# Nanobody substitutions against a DsrE family protein

The target, a bacterial DsrE family protein: MTKQVSDSIFIIWSSSDPEVAHNLALMYGHNAMSQNWWKRVRFIIWGPSAKLTAEDIDIQIKIKEMMASGVDVWACRACSENYDVSDELESLGINVLFVGKPVTEMLKSGWRQLTF

The starting nanobody, numbered sequentially along its chain: EVQLLESGGGEVQPGGSLRLSCAASGFTFSTYAMSWYRQAPGKQREWVSTISSRGLTVYAESVKGRFTISRDNAKNTLYLQMSSLRAEDTAVYYCAALDPKRKKIVLGVEGSYQYWGQGTLVTVKP

The predicted pose of the binder on its target:
């Protein structure tokens, strides 16, 4: 039996550490799309990273660059509401939604996954 | 007293170039993200470009490839190099400083900005 290799990855970014954001999550998410490593890249801000995003202009600049390269950027609504940053994230063009069910569907349908 | 003072505006032919400067004083310029905004007659003020304190840059789609934002922290000065100018670039150009201590900021949204200049007029002749 040979499983079909997925062309799609979703990246969960949870850490509140800006070094993780700059050197791991945002770097891989942008390169994954801009270097054509994946056909689809979805980047999901899930956890305290939502608060960090609303506080840090450098991170917002990199998210805009990542979106311009074709990355689909989501954020967890429950987290965004807990930190009171849903409006800020939506104003940046980030899709704020309840991510539990869509993440489950992506896992079951064979998307590859990284978490930071 | 904080001041942001724009200069370098003027009249230019279509396709021409101008360099705007924004001289900053009264605050620690090097720690602030800085932006250019513009306002055409009868229109809302719109974001043009931002440069972070670490030197990362981002541009509005309408100016990408034609405008370059830069800063000189030793001179406390923000710059906007404009080229391939078009009639729709006619506007008053403002520099603005983004509050580094705000707990909530949104790139390109005016409410995040602590200091604003008075503007310099750029006119691209028809």
């Amino acid at each position: 039996m040979t499983k079909q290799v997925s062309d799609s990855i979703f990246i969960i970014w949870s850490s509140s550490d800006p070094e993780v954001a700059h050197n791991l999550a945002l770097m891989y998410g942008h390169n994954a799309m801009s270097q054509n490593w994946w056909k689809r890249v979805r980047f999901i801000i899930w956890g305290p990273s939502a608060k960090l995003t609303a506080e840090d202009i450098d991170i917002q600049i990199k998210i805009k660059e990542m979106m311009a390269s074709g990355v689909d950027v989501w954020a967890c609504r429950a987290c965004s509401e807990n930190y009171d940053v849903s409006d800020e994230l939506e104003s940046l063009g980030i899709n704020v939604l309840f991510v539990g069910k869509p993440v489950t569907e992506m896992l079951k349908s064979g998307w590859r996954q990284l978490t930071f | 007293e904080v001041q942001l003072l724009e200069s370098g505006g003027g009249e230019v032919q279509p396709g021409g170039s101008l360099r705007l400067s924004c001289a900053a004083s009264g605050f620690t310029f090097s720690t602030y993200a800085m932006s250019w905004y513009r306002q055409a007659p009868g229109k809302q003020r719109e974001w043009v470009s931002t440069i972070s304190s670490r030197g990362l840059t981002v541009y509005a789609e309408s100016v990408k490839g034609r405008f370059t934002i830069s800063r000189d922290n030793a001179k406390n000065t923000l710059y906007l190099q404009m080229s391939s100018l078009r009639a729709e670039d006619t506007a008053v150009y403002y520099c603005a400083a983004l509050d580094p201590k705000r707990k909530k900021i949104v790139l390109g949204v005016e409410g995040s900005y602590q200091y604003w200049g008075q503007g310099t007029l750029v006119t691209v002749k028809p």

All structures and outcomes here were computed, not measured, and real binding may differ.

## CDR3 beside target S91

The first variant, V106S+L107I, was predicted to bind better than the starting design. V106 had rested against target E88, S91 and L92, whereas serine hydrogen-bonded to S91 and the E88 backbone, suggesting that this spot suited a small hydroxyl group. I107 kept the backbone bond to target Q60 and the packing against I57 and K64, but traded packing on Q60 and I61 for L92. The binder's own K64 also gained a salt bridge to target E65. This variant became the incumbent.

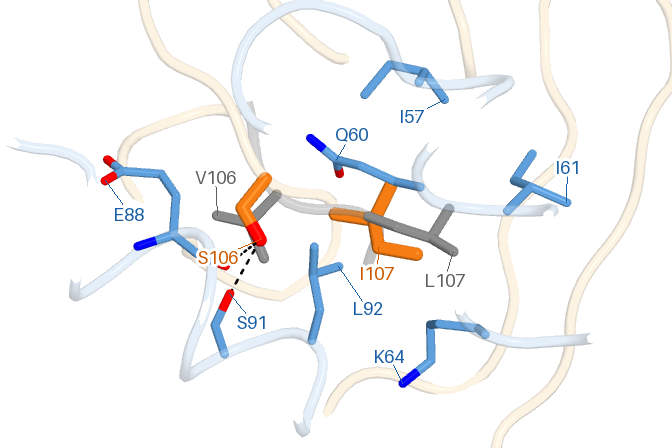
V106S+L107I near target I57, Q60, E88 and S91, with old side chains gray, new ones orange and target residues blue. Throughout, dashed lines are the polar contacts of just the one model drawn; some don't hold up in repeat predictions, and the text doesn't count them.

## CDR2 and CDR3 around target I57 and I61

V58Y+K104F+I105V gave a large predicted loss of affinity. Y58 added a hydrogen bond to the backbone of target K64, and V105 preserved its own backbone bonds. F104 lay against several target residues but gave up lysine's salt bridge and hydrogen bond to target D84, plausibly the main cost.

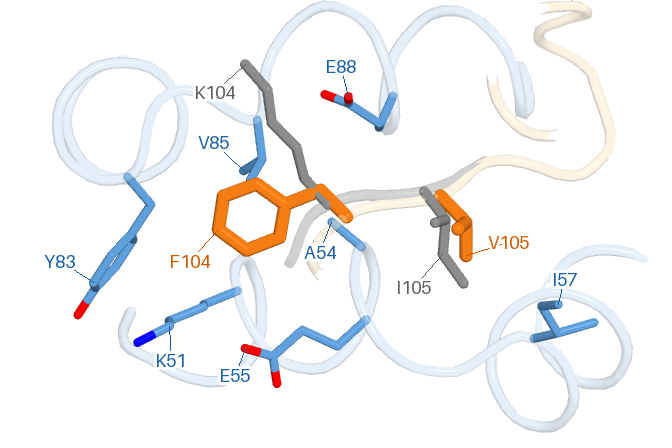
K104F+I105V near target K51, A54, E55, V85 and E88.

With L56K+V58N+I105K, predicted affinity held about level, and the incumbent stayed. K56 and N58 lost packing on target D58 and E65, respectively, but both still met I61. K105 retained the backbone bonds to target A54 and Q60, suggesting that this position worked largely through its main chain.

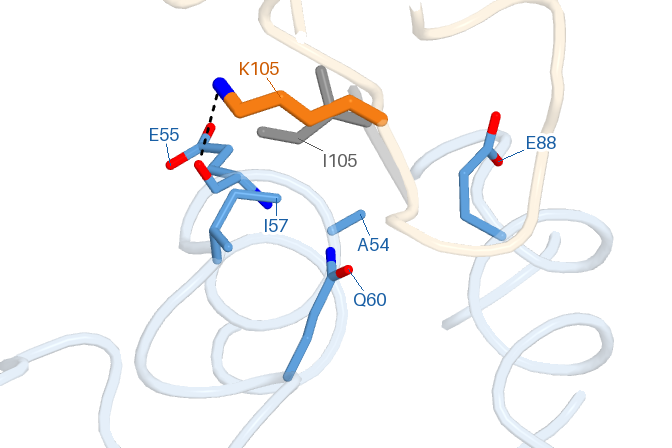
I105K near target A54, E55, I57 and Q60.

L98W+K103Y seemed to hurt predicted binding. Tryptophan leaned on target I57 as leucine had, and tyrosine, like lysine, only grazed target A54 and E55. The larger rings found no new partners, while binder S106 lost its hydrogen bond to target S91, a possible indirect cost.

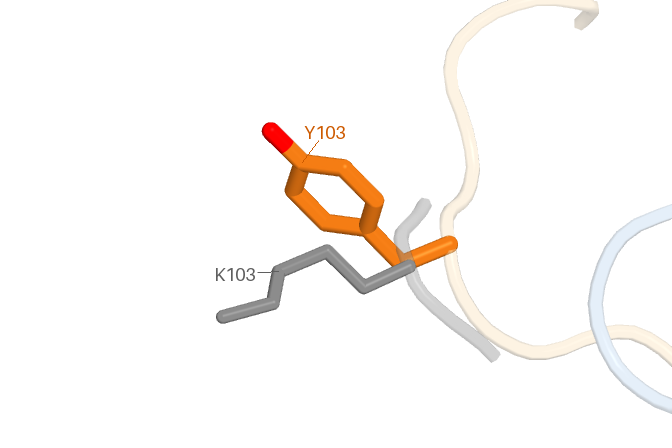
K103Y, with no target residue near enough to draw.

Between the incumbent and G55D+I105S+G108F, the better predicted binder was the variant. Glycine 108 had scarcely reached the target, but phenylalanine lay against target K64 and L92, probably burying more nonpolar surface. S105 shed isoleucine's packing yet kept both backbone bonds, and D55 had no lasting contact. No substitution could be credited alone, and all three passed into the new incumbent.

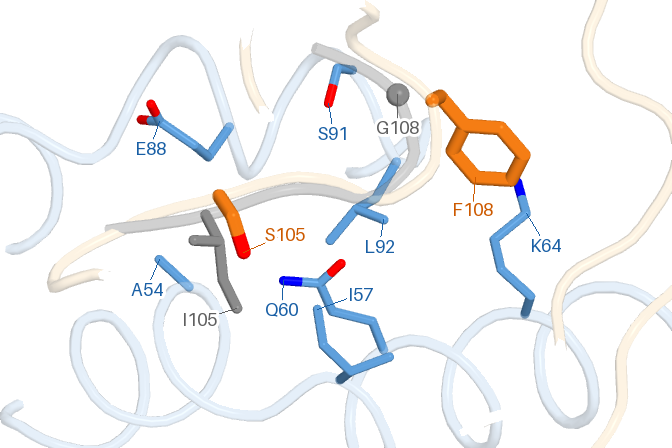
I105S+G108F near target A54, Q60, K64 and L92.

## CDR3 between target Q60 and E88

L98F+S106D brought a steep drop in predicted affinity. F98 still met target I57. D106 kept a hydrogen bond to target S91 but no longer packed against E88, and binder I107 lost its backbone bond to target Q60. A negative charge beside that glutamate may have unsettled the loop.

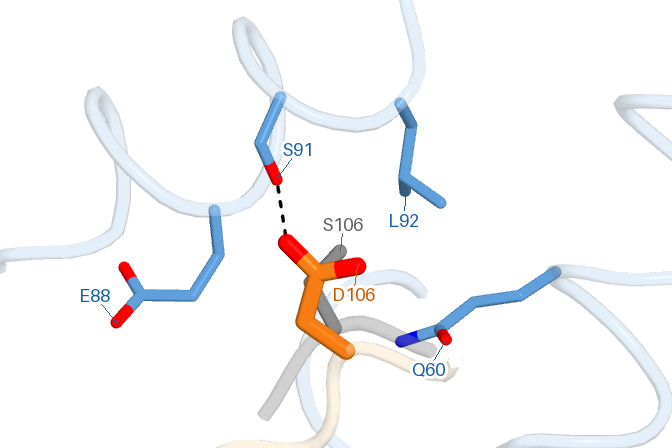
S106D near target Q60, E88, S91 and L92.

As a result of S106P+V109S, modelled affinity fell sharply. Proline stayed against target E88 but had no hydroxyl for S91, and its ring may also have constrained the loop. S109 gave up valine's marginal contact with target S91.

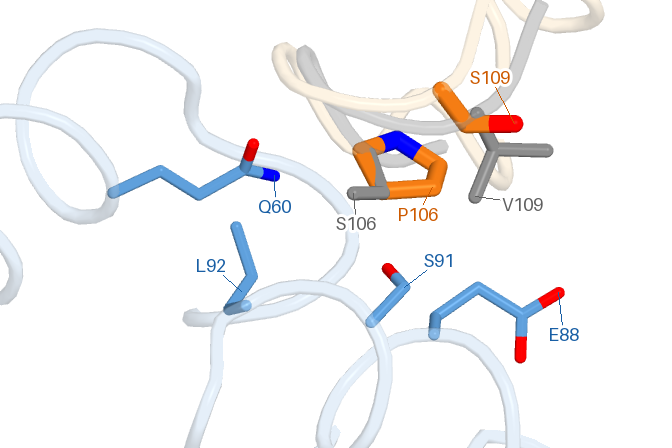
S106P+V109S near target Q60, E88, S91 and L92.

T50Y+S105T appeared to hurt predicted binding badly. T50 had only brushed target I61, while S105 had made backbone bonds to target A54 and Q60. The variant could not be placed reliably on the target, so contacts could not explain the result. Crowding by the bulky tyrosine was one possibility.

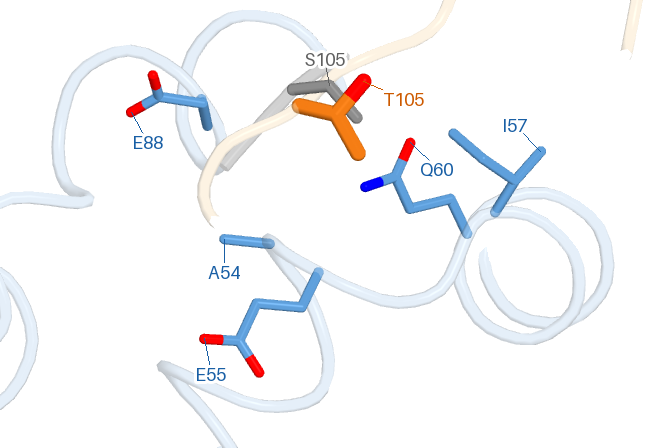
S105T near target A54, E55, I57 and Q60.

## The acidic patch at target E55 and D58

Against R102H+K103L, the incumbent remained the better predicted binder. H102 lost arginine's faint contact with target E55, while L103 now packed against that residue. Next door, binder K104 lost its salt bridge and hydrogen bond to target D84. That disruption, or the removal of positive charge near an acidic surface, may have outweighed the added packing.

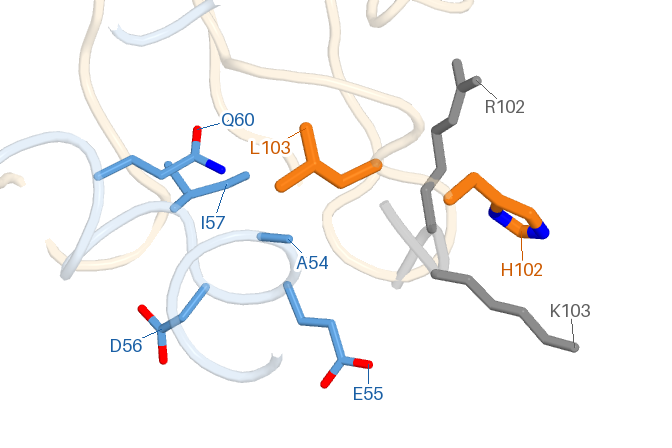
R102H+K103L near target A54, E55 and D56, with the old binder laid onto the new pose.

T50S+R54L led to a predicted affinity loss. Leucine still touched target D58 but could not replace arginine's salt bridge, and S50 lost a slight contact with target I61. Depriving the aspartate of a polar partner seemed the likelier cause.

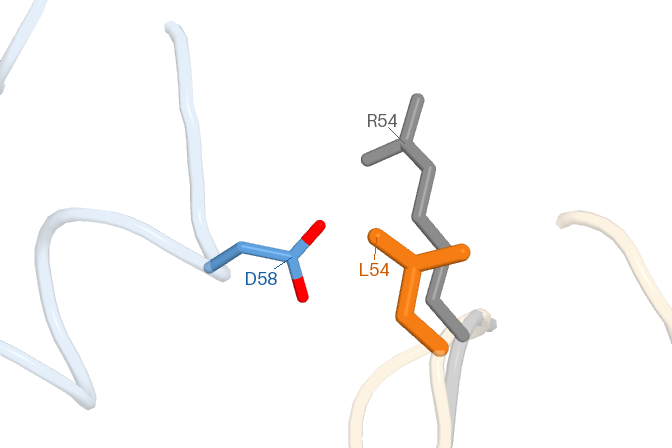
R54L beside target D58.

## The helix bearing target E88 and L92

After R102T+S106V, computed affinity decreased. T102 no longer brushed target E55. Valine packed against target E88 and L92 but could not hydrogen-bond to S91, apparently a poor exchange, although the lost arginine may also have mattered.

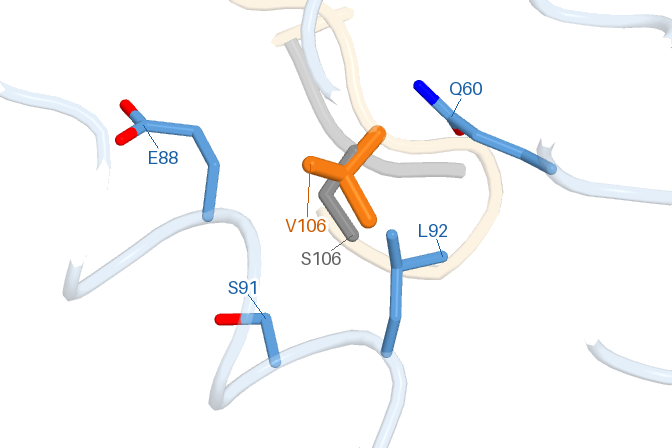
S106V near target Q60, E88, S91 and L92.

S106V+I107L, which restored two starting residues, seemed to weaken predicted binding. Valine again forfeited the bond to target S91. L107 kept its backbone bond but packed against target Q60 instead of I57, which also lost contact with binder A33. This supported the first variant's result in a new background, still without separating the two substitutions.

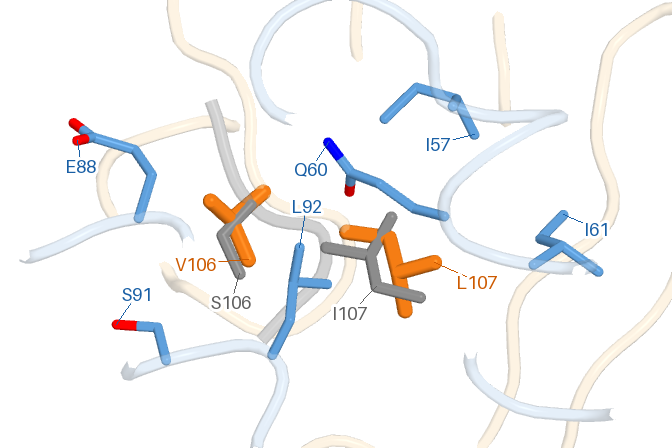
S106V+I107L near target I57, Q60, E88 and S91.

## The flanks at target D58 and S91

Of the incumbent and R54S+F108T, the variant was predicted to bind better. S54 replaced the salt bridge to target D58 with a hydrogen bond, which leucine had been unable to offer. T108 gave up target L92 but stayed against K64 and hydrogen-bonded to both the side chain and backbone of S91. Framework residue W47 also came to rest on target K64. Well-placed hydroxyls apparently made up for the lost bulk, and this variant became the incumbent.

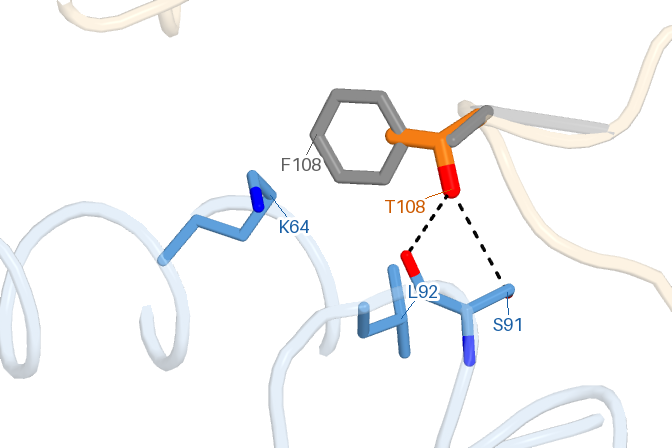
F108T near target K64, S91 and L92.

L98D+S106E produced a large loss of predicted affinity. L98 had covered target I57, and S106 had bonded to target S91 beside E88. No reliable binding geometry emerged, so the new contacts were unknown. Carboxylates facing a hydrophobic side chain and a glutamate were plausibly both unfavorable.

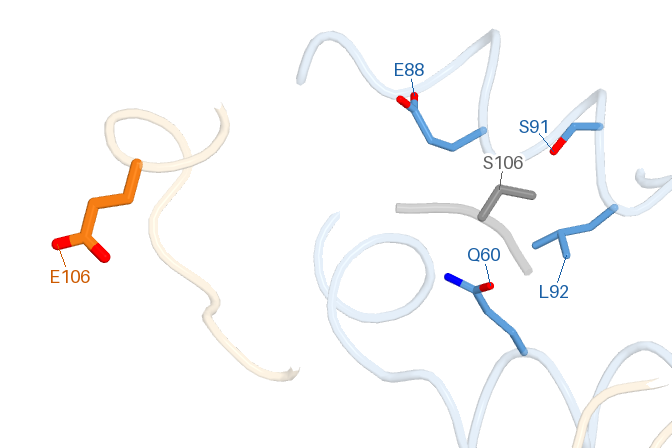
S106E near target Q60, E88 and S91, with the variant laid onto the earlier design's pose.

With S54D+S106P, expected affinity decreased greatly. D54 put a negative charge close to target D58, where serine had made a hydrogen bond. Proline lay against target E88 and L92 but again lacked the bond to S91. Either defect could have contributed, and the incumbent stayed.

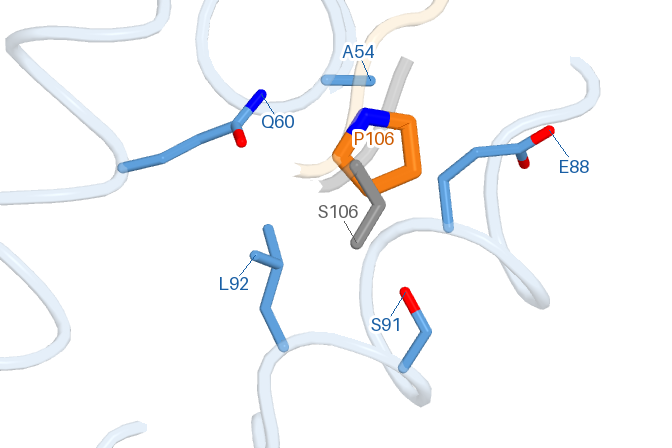
S106P near target Q60, E88, S91 and L92.

## The whole interface

The best design carried R54S+G55D+I105S+V106S+L107I+G108T and was predicted to bind far better than the start, with a confidently modelled interface.

Its sequence: EVQLLESGGGEVQPGGSLRLSCAASGFTFSTYAMSWYRQAPGKQREWVSTISSSDLTVYAESVKGRFTISRDNAKNTLYLQMSSLRAEDTAVYYCAALDPKRKKSSITVEGSYQYWGQGTLVTVKP

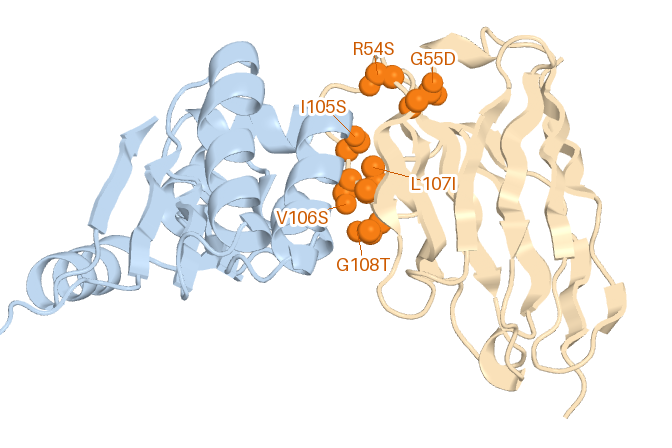
The final complex, with the target pale blue, the binder pale orange and side chains that differ from the start as orange spheres.

Because substitutions always came in groups, preferences at single positions remained inferences. The predictions favored a CDR3 anchored through its backbone, with binder position 105 bonded to target A54 and Q60, and 107 to Q60. Serine sufficed at 105. Nonpolar binder residues supplied the packing: A33, L98 and I107 on target I57, and L56 and V58 on target I61.

Around that core, the predictions favored polar partners: lysine at 104 for target D84, small hydroxyl side chains at 106 and 108 for target S91, and hydrogen-bond donors at 52 and 54 for target D58. They disfavored variants with acidic residues at 54, 98 or 106, valine or proline at 106, leucine at 54, or aromatic rings at 50, 98 or 104, as well as those that replaced the basic residues at 102 to 104.